The target was the bacterial transcription termination/antitermination protein NusG: MADRNWYLLHTYSGAEEKARNNLEQKVKTLALTDRVFSVVLPVDNKVIIKNGERKVKQEKVYPGYLVVEMIMDDETWNVVTHTPGILGFVGNYGKPIPLSDEEVERIIKNRVSEEEAVAKLHFEVGDTVQIIGGPFDGMQGKVESISPEKEKTRIRLMMFGREMPVEIDFGFIKKI

The starting design was a minibinder of 74 residues: SLPTREELIAMARELVEQAPNLSTEEILRRFRRIFEIADLIGDPKVDAAIAEIMMLVLNYLMEQAARERERANQ

Co-folded model of the target and the binder:
Amino acid sequence: MADRNWYLLHTYSGAEEKARNNLEQKVKTLALTDRVFSVVLPVDNKVIIKNGERKVKQEKVYPGYLVVEMIMDDETWNVVTHTPGILGFVGNYGKPIPLSDEEVERIIKNRVSEEEAVAKLHFEVGDTVQIIGGPFDGMQGKVESISPEKEKTRIRLMMFGREMPVEIDFGFIKKI
Amino acid sequence: SLPTREELIAMARELVEQAPNLSTEEILRRFRRIFEIADLIGDPKVDAAIAEIMMLVLNYLMEQAARERERANQ
């Protein structure tokens, strides 16, 4: 029976990445990689327009927090809590509370990956795109217009010999 | 015999209304049939009207796909 769980760590806002790097380095230096497995800074990737270009920006979903996957014991607890930039574990009376499966899914799984965000960057008006998923999986069409703020694209699909304009979420298309 | 122009347009509107009660397969089968008849009639005004109505069917199917993806991700 492993006490391997995900835990929430409190850090100073704006110091999350430095704290993550510090902990990762300390885990390596102290040879704790068999008990501290992952240190995650939860982010969503979002398309922005900067200087007329579409760029991917990472947004911190939970500023001031990190998530760590580890086996909880006195040694690992001490290493984490004494890592520069880490204020401590989130929990009751200083006792760390592991995240539930639902919280892990929400905090880690329900994130916009860089690949998903980059896919949204790779097409422009006039491009030919392919539908990914749903009842029209594999169909192709030409991008007519893009609404980045709504994350939707208007595409002219060829269906049964007819050109049909359809509004489709970014997540259902990719450039070919 | 083929439906009249008005009957074909009514078929398309009925498909839009009935879509929530039909499987995706049945929706696509009727969709295809309506366009096959429109091709046989060959009237550009009918083609445009049918295409406009059938866009609602496509939007419905994509909305359902988006909901299914969201449920799978929860």

The site on NusG had two main parts. One was a hydrophobic patch made by P135 and F136 in a loop and F172 in a helix. The other ran along strands from M159 to D169, with F160 in a connecting loop and the positively charged R162 nearby. The binder met this surface with its second and third helices. Every structure and outcome here was computed, so each statement about binding reflects a model's assessment of the interface and was never measured.

In the first step, M55->V and E70->R were made together in the binder's third helix, and predicted affinity increased. Valine lay against target P165, just as methionine had, while position 70 had no lasting contact with the target as either glutamate or arginine. Elsewhere, binder A66 left target F172, and binder R69 lost a hydrogen bond to the backbone of target I132. These contacts did not explain the gain, and neither mutation was tested alone. Both were carried forward in the running best.

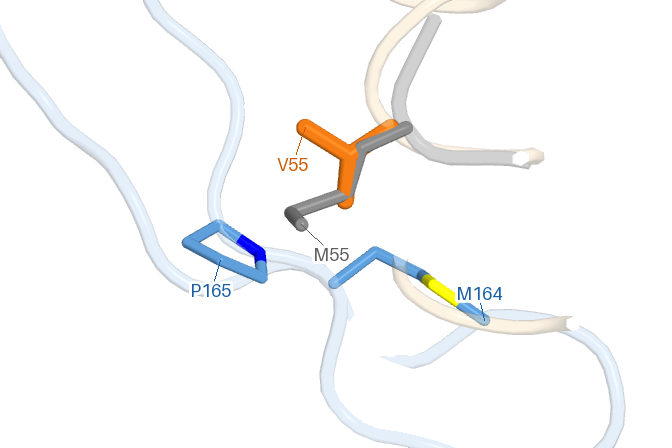
M55->V beside target M164 and P165, with the old side chain in gray, the new one in orange and the target's residues in blue. Throughout, dashed lines are the polar contacts of just the one model drawn; a bond that most other predictions lack is treated as absent in the text.

With N59->H, also in the third helix, the modelled interaction got weaker, and the mutation was set aside. The asparagine had formed a hydrogen bond to the backbone of target E167, a residue that histidine only grazed. Binder M62 also lost contact with target P135 and I168, although other contacts appeared. The small amide probably suited the strand's backbone in a way the bulkier ring could not.

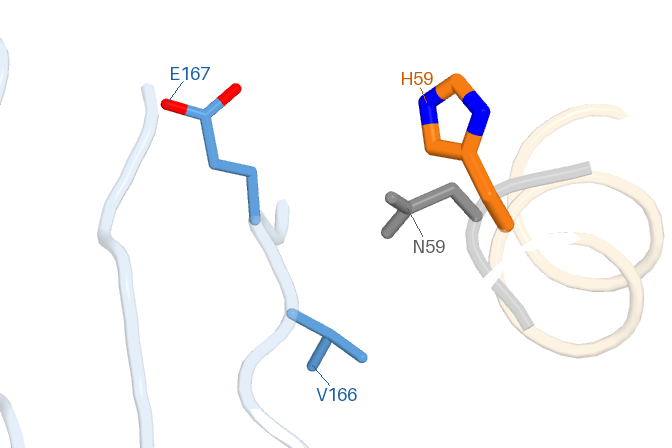
N59->H, with target V166 and E167.

Next came A38->W in the second helix and L61->V in the third, which made the design far less likely to bind, by the model. Binder L61 had rested against target F136, and A38 had hardly reached target R162. The model could not place this variant reliably, so there were no new contacts to interpret. A shorter side chain at 61, a larger one at 38, or both could have been responsible. Neither was kept.

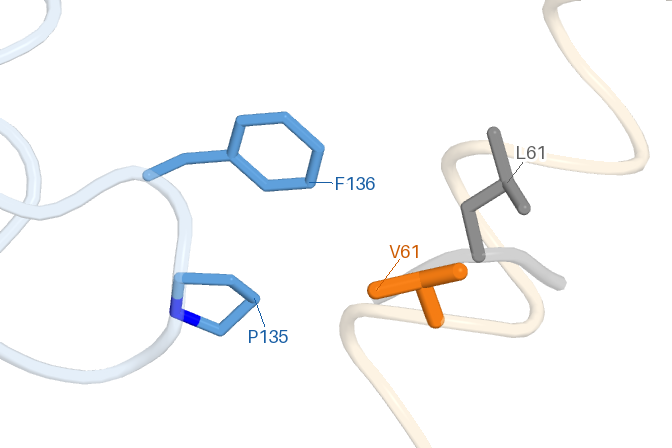
L61->V near target P135 and F136.

R32->W in the second helix was paired with D47->Y in the third, and predicted affinity decreased. Where the arginine had touched target F160, tryptophan also reached F136, M139 and M159. Tyrosine gave up the aspartate's salt bridge to target R162, instead lying against F160 and R162 and hydrogen bonding to the backbone of M159. Binder F35 lost its contact with target R162 as well. The extra aromatic contact may not have repaid the lost charge pairing, though the two mutations were not separated. The running best stayed as it was.

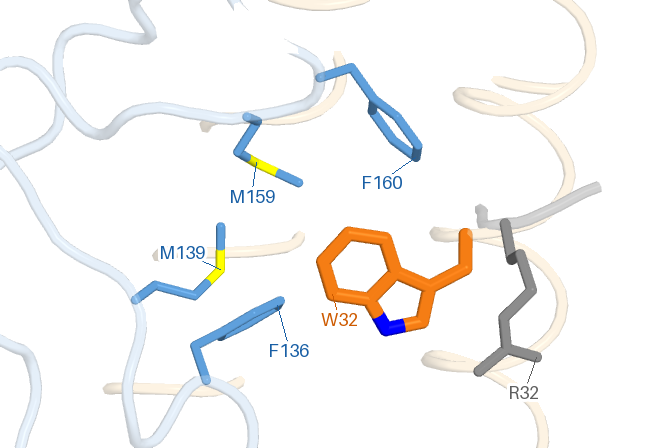
R32->W among target F136, M139, M159 and F160, with the old binder laid onto the new pose.

The modelled interaction got much weaker when T24->E in the second helix was combined with L61->W, and both were dropped. The threonine had sat against target P135 and the leucine against F136, but the variant had no dependable placement. A charge beside this hydrophobic loop, or a large ring pressed into it, could each have been unfavorable.

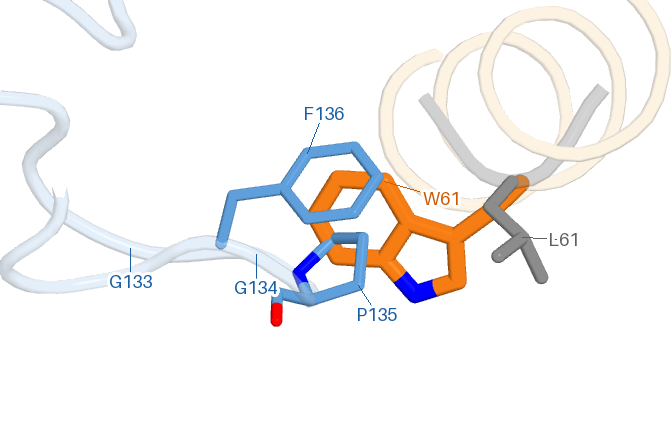
L61->W by target G133, G134, P135 and F136, with the variant laid onto the earlier design's pose.

After L58->A in the third helix, the design was more likely to bind, by the model. Leucine had touched target F136, M159, M164 and V166, and alanine kept only F136 and V166. Meanwhile, binder F31 gained contact with target M159, and binder L61 eased away from target F136. One reading is that leucine had crowded the middle of the interface and a methyl group let the helices settle more comfortably. This became the running best.

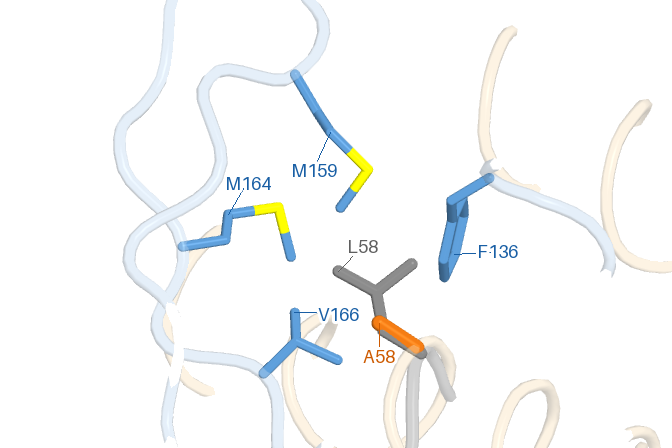
L58->A facing target F136, M159, M164 and V166.

A38->W was then tried alone, and predicted affinity fell. Tryptophan leaned on target R162, which alanine had scarcely met, while binder F31 lost target M164 and gained F136. The large ring may have disturbed the fit of its neighbors, and it was not retained. The loss was smaller than when L61->V had accompanied it, hinting that L61 mattered, although position 58 had changed in between.

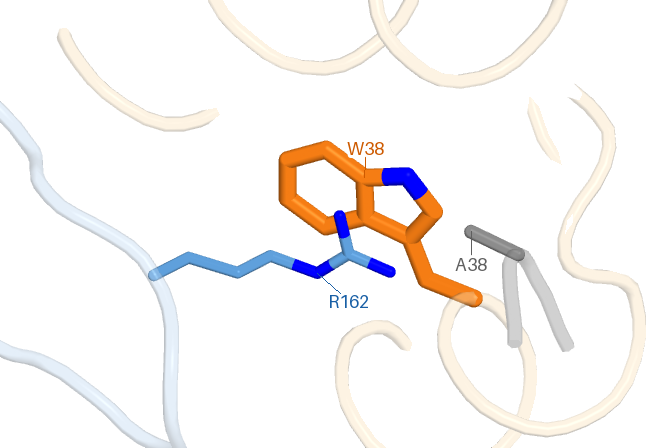
A38->W next to target R162.

The mutation F35->D, in the second helix, weakened the modelled interaction. Phenylalanine had spanned target F160, R162 and M164. Aspartate kept only F160, adding a hydrogen bond to its backbone, and the salt bridge from binder D39 to target R162 disappeared. Even so close to an arginine, this position seemed better served by a flat hydrophobic ring than by a negative charge. The binder kept F35.

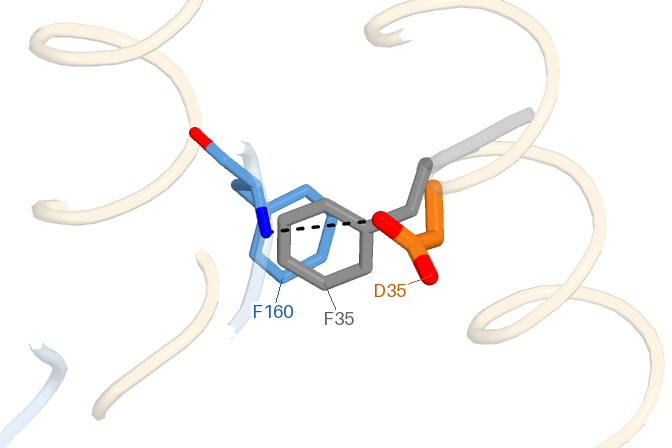
F35->D at target F160, with the old binder laid onto the new pose.

A step combining A38->Y with L61->M sharply decreased predicted affinity and was discarded. In the running best, binder A38 only brushed target R162, and L61 only brushed target P135 and F136. The variant's position on the target was uncertain, and those light contacts did not explain so large a loss. Valine, tryptophan and methionine at 61 had now each accompanied a steep drop, but always alongside another mutation.

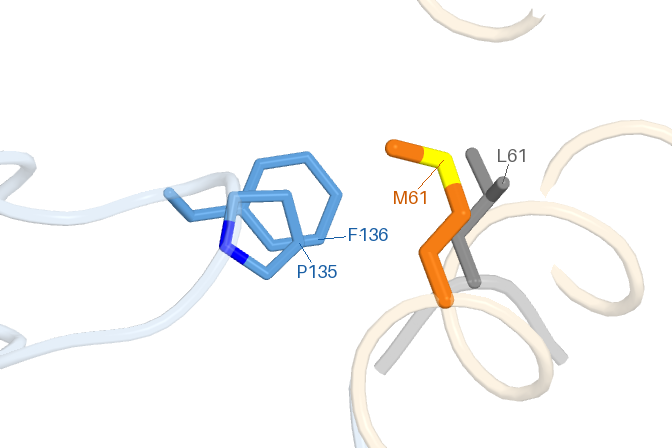
L61->M, with target P135 and F136.

With A58->M, the design became less likely to bind, by the model. Methionine restored the contacts with target M159 and M164 that leucine had once made, and binder F31 lost target M159. Both long side chains therefore touched more of the target than alanine and fared worse, supporting the idea that room here was limited. Alanine stayed.

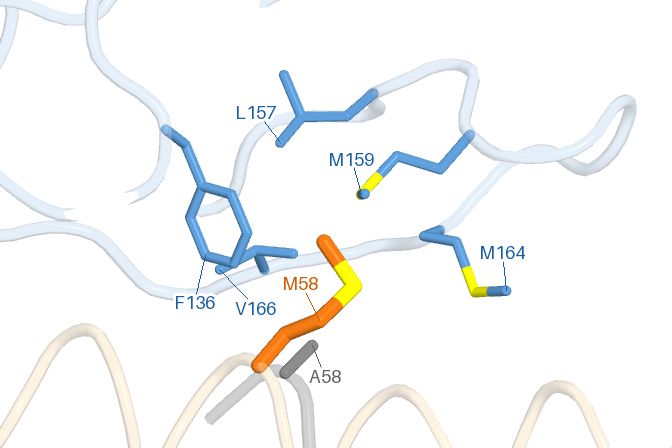
A58->M among target F136, L157, M159, M164 and V166, with the old binder laid onto the new pose.

Toward the end of the third helix, A66->N and R69->F together made the modelled interaction much weaker. Alanine had only skimmed target D169 and F172, whereas asparagine hydrogen bonded to D169. Phenylalanine kept the arginine's contact with target F172 and reached target I49, but its side chain could not supply the hydrogen bond to the backbone of target G171. Losing that bond was a plausible cause, though the asparagine could also have contributed. The pair was left behind.

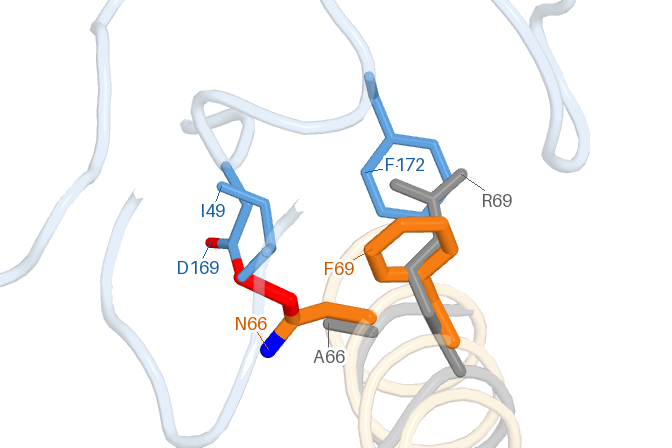
R69->F and A66->N near target I49, D169 and F172, with the old binder laid onto the new pose.

Predicted affinity decreased with F35->W, so the running best was unchanged. Tryptophan met the same target residues as phenylalanine, namely F160, R162 and M164, and the contacts offered no explanation. Taken with the aspartate result, this suggested that the position was sensitive to size and shape as well as hydrophobicity.

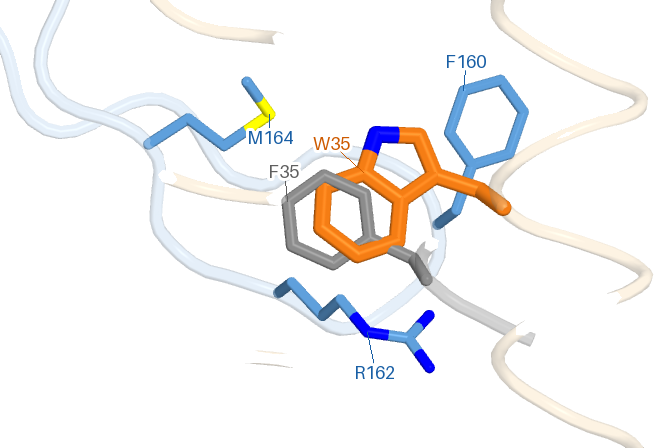
F35->W against target F160, R162 and M164.

R69->K left the design about as likely to bind, by the model. Like arginine, lysine lay along target F172 and hydrogen bonded to the backbone of target G171. Both residues offer a long chain ending in a positively charged donor, which probably made them interchangeable here. The running best retained arginine.

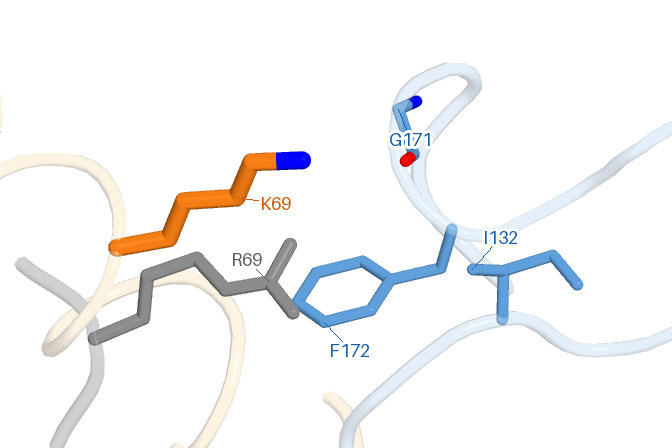
R69->K beside target I132, G171 and F172.

When D39->G was made in the second helix, the modelled interaction got weaker. Aspartate had formed a salt bridge with target R162, and glycine left almost no contact there. The missing charge pair was the simplest explanation, although glycine also tends to destabilize helices. The mutation was not carried forward.

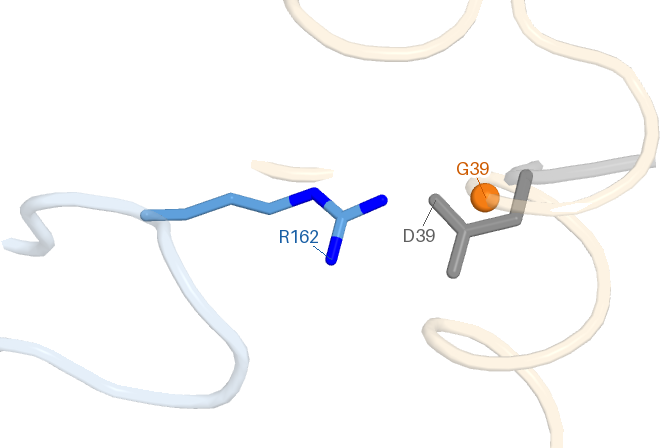
D39->G opposite target R162.

F31->M and A38->V, both in the second helix, increased predicted affinity. Phenylalanine had touched target M159, F160 and M164, while methionine touched only F160. Valine, like alanine, remained at the fringe of target R162. The flexible methionine may have eased the fit, but the contacts gave no clear reason, and neither mutation could be credited alone. Both joined the running best.

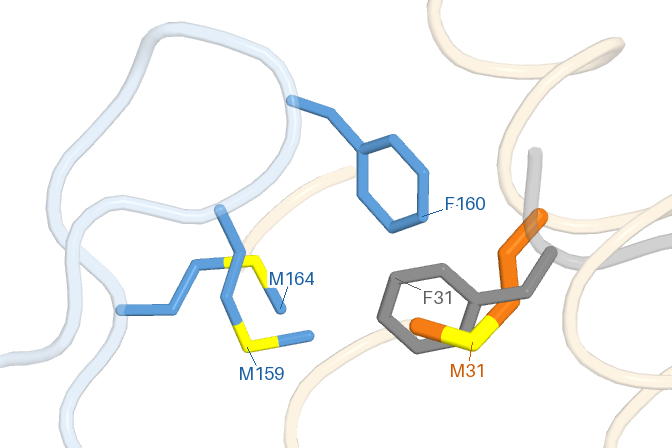
F31->M, with target M159, F160 and M164.

That variant was the best overall. It carried F31->M, A38->V, M55->V, L58->A and E70->R, its interface was confidently modelled, and its predicted affinity was far higher than that of the start.

Its sequence was: SLPTREELIAMARELVEQAPNLSTEEILRRMRRIFEIVDLIGDPKVDAAIAEIMVLVANYLMEQAARERRRANQ

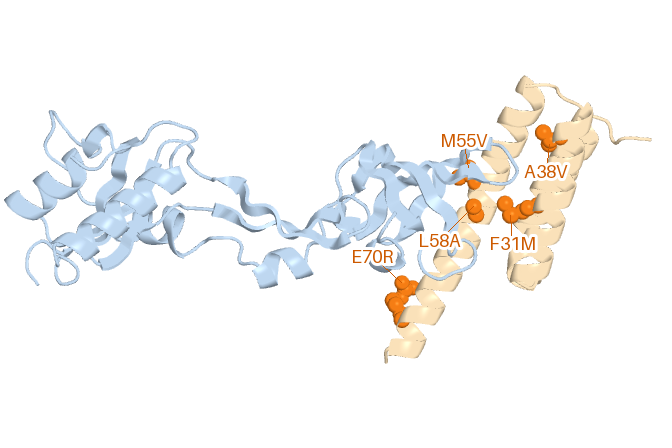
The whole final complex, with the target in pale blue, the binder in pale orange and the side chains that differ from the start as orange spheres.

So what did this target want from a binder? On the binder's second helix, the predictions favored phenylalanine at 35, spanning target F160, R162 and M164, with binder M31 and R32 also against target F160. They favored keeping the aspartates at binder positions 39 and 47, both paired with target R162, the evidence being more direct for 39.

On the third helix, they favored a small alanine at 58, facing target F136 and V166, and asparagine at 59 to bond with the backbone of target E167. At 69, either arginine or lysine served to reach the backbone of target G171. The best design also set binder V55 against target M164 and P165, and covered the patch around target F136 and F172 with binder L61, M62 and A65, though the latter two were never varied.

The predictions argued against long side chains at binder position 58, tryptophan at 38, aspartate or tryptophan at 35, histidine at 59 and glycine at 39. On the evidence of paired mutations only, they also argued against replacing L61 or removing the hydrogen bond donor at 69. Overall, they favored modestly sized hydrophobic side chains with the existing salt bridges and the bonds to target E167 and G171 intact, even where a bulkier residue touched more of the target.